The target was a reverse transcriptase-like protein from Chloroflexota.

Target sequence: MIAQHGIESPFQHLTLFADGSLGAHHAGAGVVVVDRWQHIVAVANRTLPVMTNNEAEYAGLLLAMEIAHTLHAEFIEVRLDSEVVVFQMIGRFAVNSPALRQWHQQAAALARHFTKVRYTHIKRERNNIADALAVEASAGREWRTLLPEG

Starting binder: SEMIEAVKKFVEELLENEDLSESSAVPYAAEYMMKYFPDATIEEWFEAVEVVKKLWREYEERKQ

This is the structural model for those sequences.
């Protein structure tokens, strides 16, 4: 069998589920990474300092994009159950909060690493894994699973 | 499915031996699924997580 030269990464196209959550002493971000064959290839979360709910949702987006960049993805879709984050990133909502403007600017800067980024609003029921990971991180319990060797 | 039944048995044993929050049961199930069912799809994972949450709620109801 002849191997393809310049072989695209098995992670060239990724879908990432992201969520943020608030706990008593921390915020948390959670991410689930899915390849184009619908297999889960990574899960991750991150404990964060106290912040607002919208900031935690942005932190989820940033964590997702960081992971996608580490995996050398070229085309990504990030799915979130936050209307605010999704609609601010696609330009439908204004970003008037100075704090959210900083998060939005960081996300936009990370987006430039990819050929294409799509932001999709999903129902909370379709984000139950990322939500649980974010809740765990907001309680100080990090569950970062190492990425499979490619 | 085979994965769902395996996850149910794993989580039932955890709940009998551990005092877990609903959210904690999910990452334990996720580690189990990644280890033993690496070809499971995201849709199968959504289903499994809902089963895990249902088991947790049933366990909590029996404690009351």
């Amino acid at each position: 069998m002849i191997a393809q030269h310049g072989i695209e990464s098995p992670f060239q196209h990724l879908t990432l589920f992201a969520d943020g959550s608030l706990g008593a002493h921390h915020a948390g971000a959670g991410v689930v990474v899915v390849d184009r064959w619908q297999h889960i290839v990574a899960v991750a979360n991150r404990t964060l300092p106290v912040m607002t709910n919208n900031e935690a949702e942005y932190a989820g987006l940033l964590l997702a994009m960081e992971i996608a960049h580490t995996l050398h993805a070229e085309f990504i879709e990030v799915r979130l159950d936050s209307e605010v984050v999704v609609f601010q990133m696609i330009g439908r909502f204004a970003v008037n909060s100075p704090a959210l403007r900083q998060w939005h600017q960081q996300a936009a800067a990370l987006a430039r690493h990819f050929t294409k980024v799509r932001y999709t609003h999903i129902k909370r029921e379709r984000n139950n894994i990322a939500d649980a990971l974010a809740v765990e991180a907001s309680a100080g319990r990090e569950w970062r699973t190492l990425l499979p060797e490619g | 499915s085979e994965m769902i039944e395996a996850v149910k048995k794993f989580v039932e044993e955890l709940l009998e031996n551990e005092d877990l929050s609903e959210s904690s049961a999910v990452p334990y199930a996720a580690e189990y699924m990644m280890k033993y069912f690496p070809d499971a799809t995201i849709e199968e994972w959504f289903e499994a997580v809902e089963v895990v949450k249902k088991l947790w709620r049933e366990y909590e109801e029996r404690k009351q």

None of these binders was made or tested, so all structures and binding effects are predictions.

The first step combined Ala40→Leu and Val49→Leu in the binder, and computed binding went down sharply. Ala40, in a loop, had only grazed the target's Gln38, His39 and Ile40, while Val49, in helix 3, had rested against the target's Asn128 and Ile129. The variant could not be placed reliably on the target, leaving no new contacts to interpret. The starting design remained the reference, meaning the best design so far.

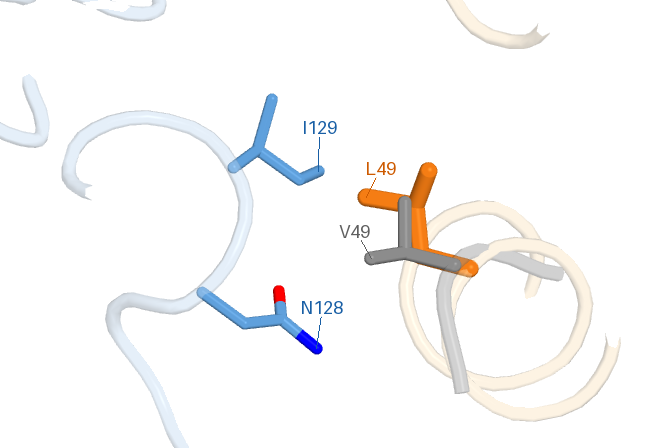
Val49→Leu near target Asn128 and Ile129, with the variant overlaid on the earlier design's pose, the old side chain gray, the new one orange and target residues blue. Each close-up shows one of several predicted models, with close polar atoms joined by dashes; the text goes by what most predictions agree on, which may be fewer bonds.

Val49→Leu alone was predicted to bind much more weakly. Leucine still reached the target's Ile129 but no longer packed against Asn128. The binder's Phe46 also lost Ile129, and its Glu50 lost a hydrogen bond to Asn128, although Met34 picked up the target's Ile40. The longer side chain probably fitted poorly and unsettled its neighbors in helix 3. The reference stayed.

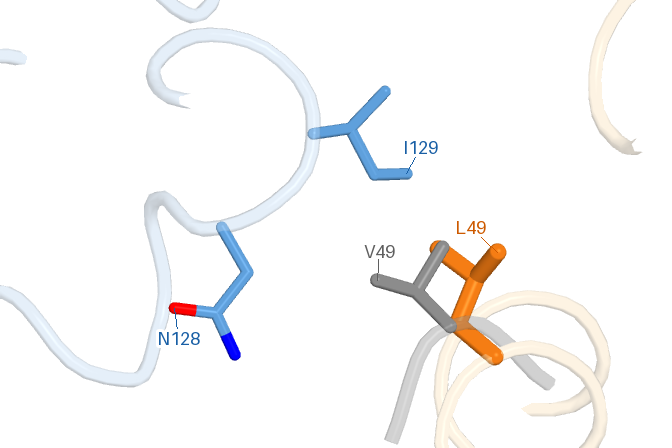
Val49→Leu beside target Asn128 and Ile129.

With Ser24→Gly, in helix 2, computed binding went up. Serine had hydrogen-bonded to the target's Glu136 through both backbone and side chain, and glycine kept only the backbone bond. However, the binder's Ser21 gained a hydrogen bond to Glu136, and its Ser23 gained contact with the target's Ala132. Removing the side chain may have let this end of the helix settle closer. This variant became the reference.

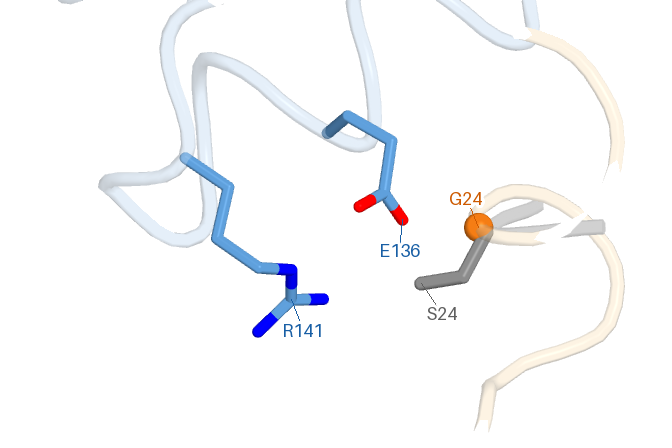
Ser24→Gly with target Glu136 and Arg141.

Glu50→Ile was predicted to be neutral and was not kept. The helix 3 glutamate had hydrogen-bonded to the target's Asn128, which isoleucine hardly reached. That bond apparently added little, as is common for exposed polar contacts that compete with water.

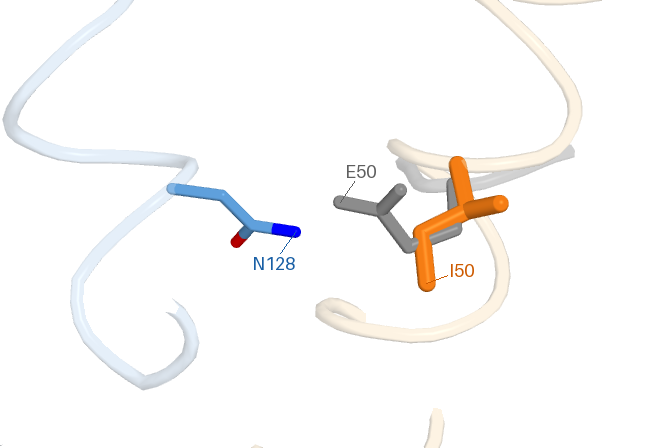
Glu50→Ile near target Asn128.

Met34→Arg with Glu50→Lys was predicted to be deleterious. Met34, in helix 2, had lain against the target's Ala42 and Val43, whereas arginine contacted Leu146 instead. Lys50 gave up the hydrogen bond to the target's Asn128. Since that bond had just proved dispensable, a charge on a hydrophobic patch at position 34 was the likelier problem, though the charge reversal at 50 could also have mattered. Neither mutation was retained.

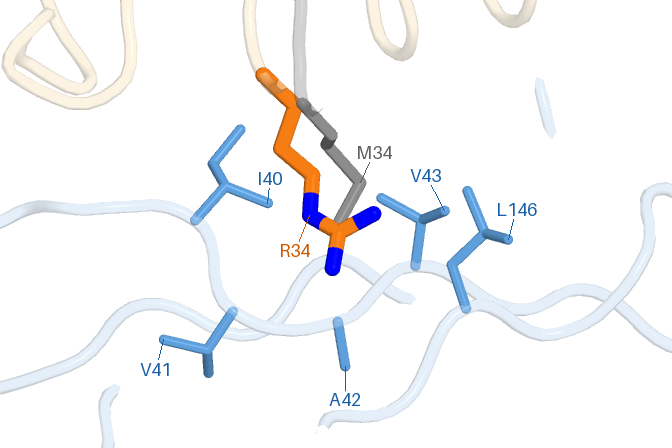
Met34→Arg with target Ile40, Val41, Ala42, Val43 and Leu146.

Asp39→Glu and Phe46→His together left computed binding about the same. Glu39 preserved the binder loop's backbone hydrogen bond to the target's His39 and added packing against it. In helix 3, His46 traded phenylalanine's contacts with the target's Phe17, Arg126 and Ile129 for packing and a backbone hydrogen bond with Asn128. Gains and losses may have canceled, and the reference did not change.

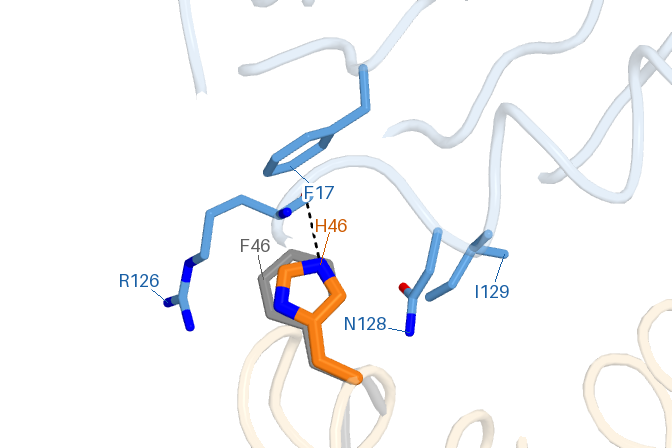
Phe46→His with target Phe17, Arg126, Asn128 and Ile129.

The variant carrying Pro27→Trp and Thr41→Gln was predicted to bind far more weakly and was dropped. Pro27, in helix 2, had sat against the target's Leu133, Glu136 and Trp143. Tryptophan kept Leu133 and Trp143 and reached Val43, but lost Glu136. In the loop, Gln41 maintained contact with the target's Gln38 and added a hydrogen bond to the backbone of Trp37. These contacts did not explain so large a drop, though crowding by the tryptophan was one possibility.

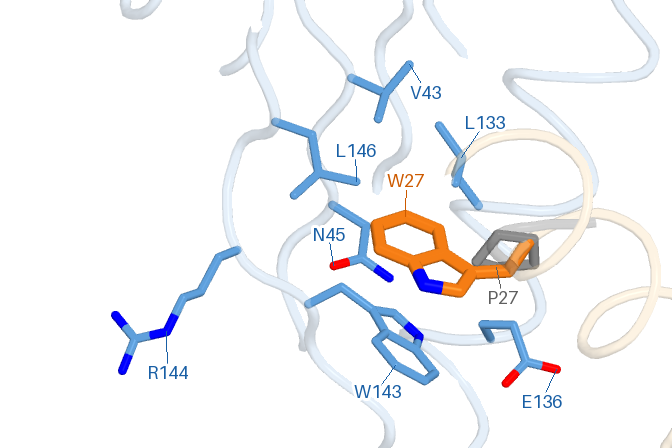
Pro27→Trp among target Val43, Asn45, Leu133, Glu136, Trp143, Arg144 and Leu146.

Tyr28→His with Met34→Trp, both in helix 2, was predicted to be beneficial. His28 leaned on the target's Trp143 as tyrosine had. Where methionine had touched the target's Ala42 and Val43, Trp34 spread over Ile40, Val41, Ala42, Leu146 and Leu147. The binder's Glu31 also formed a salt bridge with the target's Arg144. A broad ring covering hydrophobic surface was a plausible source of the gain, but neither mutation was tried alone. Both entered the reference.

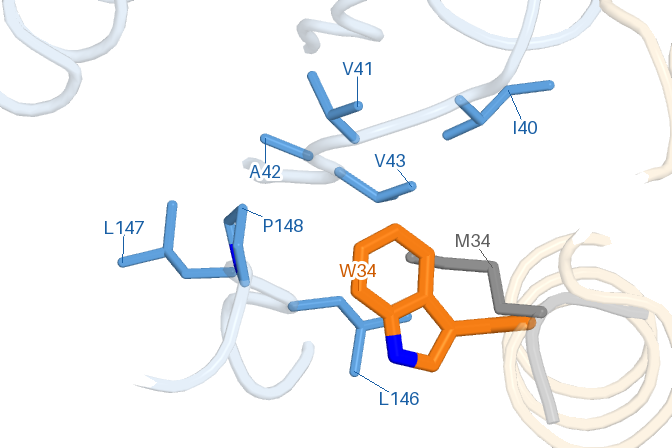
Met34→Trp with target Ile40, Val41, Ala42, Val43, Leu146, Leu147 and Pro148.

After Asp39→Gln and Val49→Asn, computed binding fell steeply. Gln39 lost the backbone hydrogen bond to the target's His39. Asn49 stayed against the target's Ile129 and hydrogen-bonded to Asn128, while the binder's Phe46 lost a backbone bond to Asn128 and Glu31 gained contact with the target's Leu146. Burying a polar amide against isoleucine may have cost more than the new bond repaid, but the loop mutation could have shared the blame. Both were discarded.

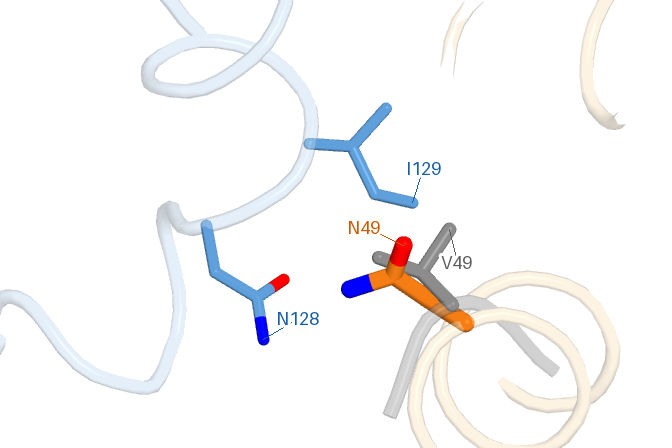
Val49→Asn beside target Asn128 and Ile129.

The combination of Pro27→Val and Lys53→Glu was predicted to bind more tightly. Val27 kept proline's contacts with the target's Leu133, Glu136 and Trp143 and added Ala132. In helix 3, Lys53 had scarcely met the target's Asn128, but Glu53 hydrogen-bonded to it, while the binder's Phe46, Val49 and Glu50 lost their contacts with that residue. A snugger fit at 27, the new hydrogen bond or both could have been responsible. The pair was carried into the reference.

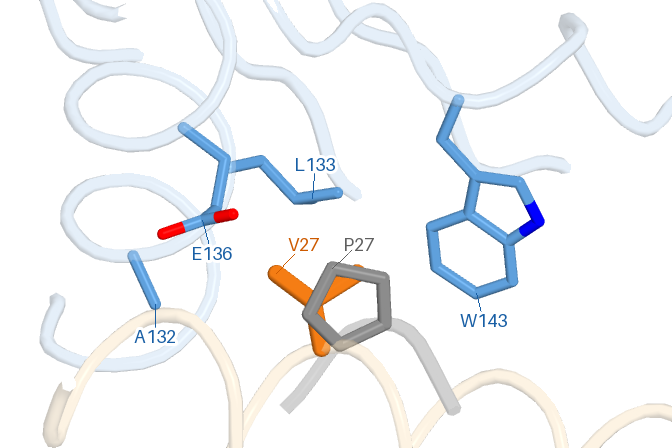
Pro27→Val with target Ala132, Leu133, Glu136 and Trp143.

Ser23→Trp with Val27→Met was predicted to be strongly deleterious. Ser23 had nestled against the target's Ala132, Val135 and Glu136, hydrogen-bonding to the last, and Val27 had covered the adjoining surface. No trustworthy binding mode emerged for the variant. Enlarging both residues probably overfilled this close approach of helix 2, and the reference stood.

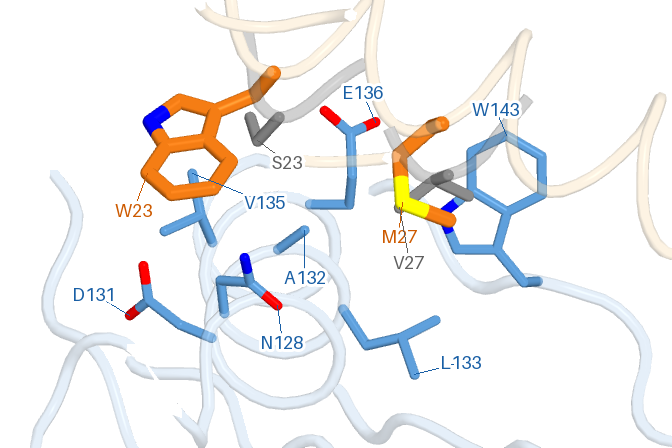
Ser23→Trp and Val27→Met with target Asn128, Asp131, Ala132, Leu133, Val135, Glu136 and Trp143.

For Ser23→Ile with Phe46→Trp, computed binding went down a long way. Trp46 touched the same target residues as phenylalanine: Phe17, Arg126 and Ile129. Ile23 retained the target's Ala132 and Val135 but lost Glu136, as did the binder's Ser21 and Gly24, and Val27 came off the target's Leu133. A new backbone hydrogen bond joined binder Ala40 to target Ile40. The pattern suggested that isoleucine pried helix 2 away, although a cost from Trp46 could not be excluded. The pair was set aside.

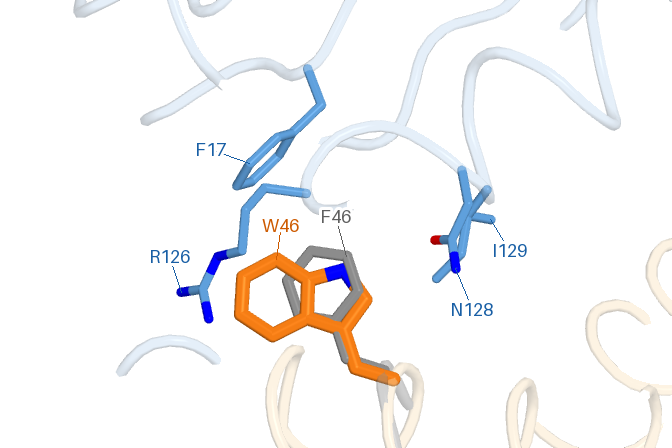
Trp in place of Phe46, with target Phe17, Arg126, Asn128 and Ile129.

Trp34→Phe made no real difference to computed binding. Phenylalanine still covered the target's Ile40, Val41, Ala42 and Leu146, giving up Val43 and Leu147. The smaller aromatic ring seemed sufficient for this patch, but the reference kept tryptophan.

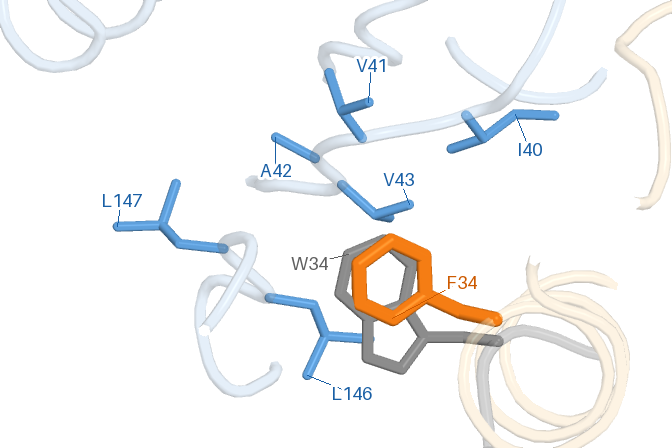
Trp34→Phe with target Ile40, Val41, Ala42, Val43, Leu146 and Leu147.

Ile42→Thr was predicted to weaken binding greatly and was not adopted. This helix 3 isoleucine had packed against the target's Phe17, Val34 and Ile40, and of these threonine held only Val34. It kept the backbone hydrogen bond to the target's Gln38 and added another to that residue's backbone, while the binder's Thr41 lost its packing there. The extra bond apparently could not replace hydrophobic burial.

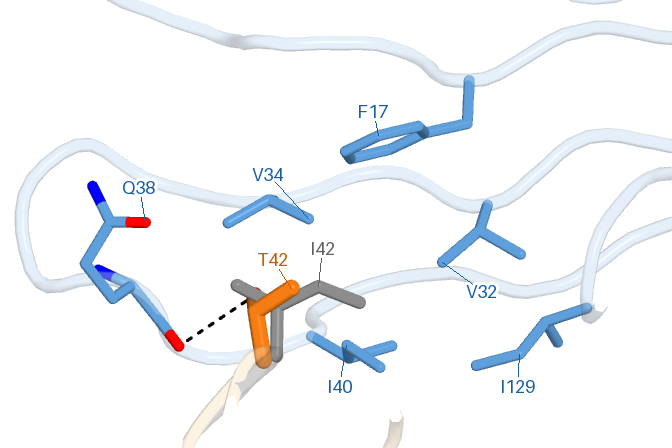
Ile42→Thr with target Phe17, Val32, Val34, Gln38, Ile40 and Ile129.

Glu31→Val with Trp34→Val was predicted to bind more weakly. Val31 touched the target's Trp143 as glutamate had, but the valine at binder position 34 only skimmed the target's Ile40, Val41 and Val43. The binder's Thr41 and Ile42 also lost their packing with the target's Gln38 and Val34, respectively. Valine was probably too short to replace the ring, though its effect was not isolated. The reference was unchanged.

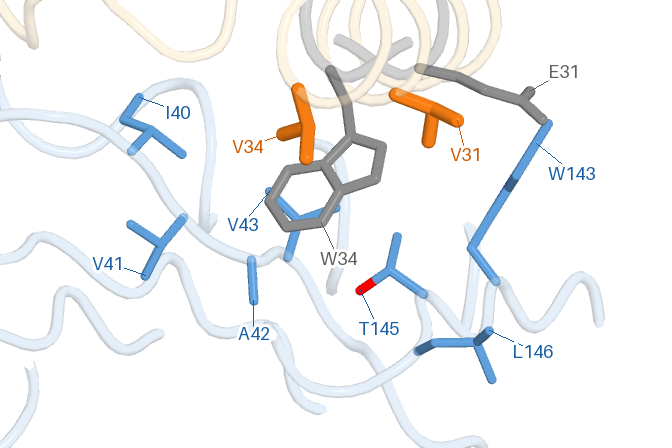
Trp34→Val and Glu31→Val with target Ile40, Val41, Ala42, Val43, Trp143, Thr145 and Leu146.

Ser23→Ala was predicted to be neutral and was not carried forward. Alanine preserved the packing against the target's Ala132, Val135 and Glu136 without serine's hydrogen bond, and the binder's Glu31 gained a hydrogen bond to the target's Trp143. Together with the isoleucine and tryptophan variants, this suggested that small size mattered more at 23 than the hydroxyl did.

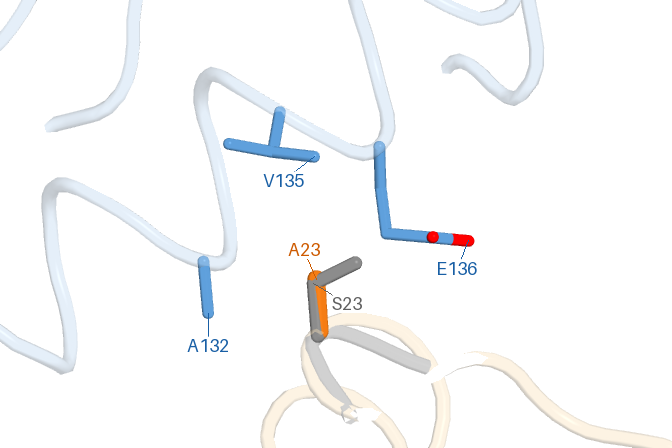
Ser23→Ala with target Ala132, Val135 and Glu136.

The best design overall carried Ser24→Gly, Pro27→Val, Tyr28→His, Met34→Trp and Lys53→Glu. It was predicted to bind much more tightly than the starting binder, with a confidently modelled interface.

Final binder: SEMIEAVKKFVEELLENEDLSESGAVVHAAEYMWKYFPDATIEEWFEAVEVVEKLWREYEERKQ

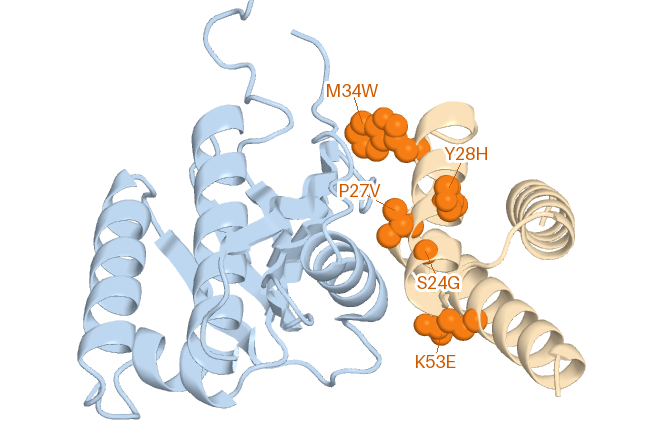
The whole final complex, with the target pale blue, the binder pale orange and the side chains that differ from the start as orange spheres.

On binder helix 2, the predictions favored compact residues facing the target's Ala132 to Glu136: serine or alanine at 23, glycine at 24 and valine at 27, with Ser21 and the Gly24 backbone hydrogen-bonding to Glu136. At 34 they favored an aromatic ring, tryptophan or phenylalanine, spanning the target's Ile40 to Ala42 and Leu146.

On helix 3, they favored hydrophobic side chains of the right size: Ile42 against the target's Phe17, Val34 and Ile40, and Val49 against Ile129. The binder's Trp45 and Phe46 completed that packing, while its Glu43 and Glu53 paired with the target's Arg126 and Asn128. Position 50 tolerated losing its hydrogen bond.

The clearest mutations to avoid were threonine at 42 and leucine at 49, each predicted to be very costly alone. Bulky residues at 23 or 27, arginine or valine at 34 and asparagine at 49 also looked unfavorable, though each was seen only alongside another mutation.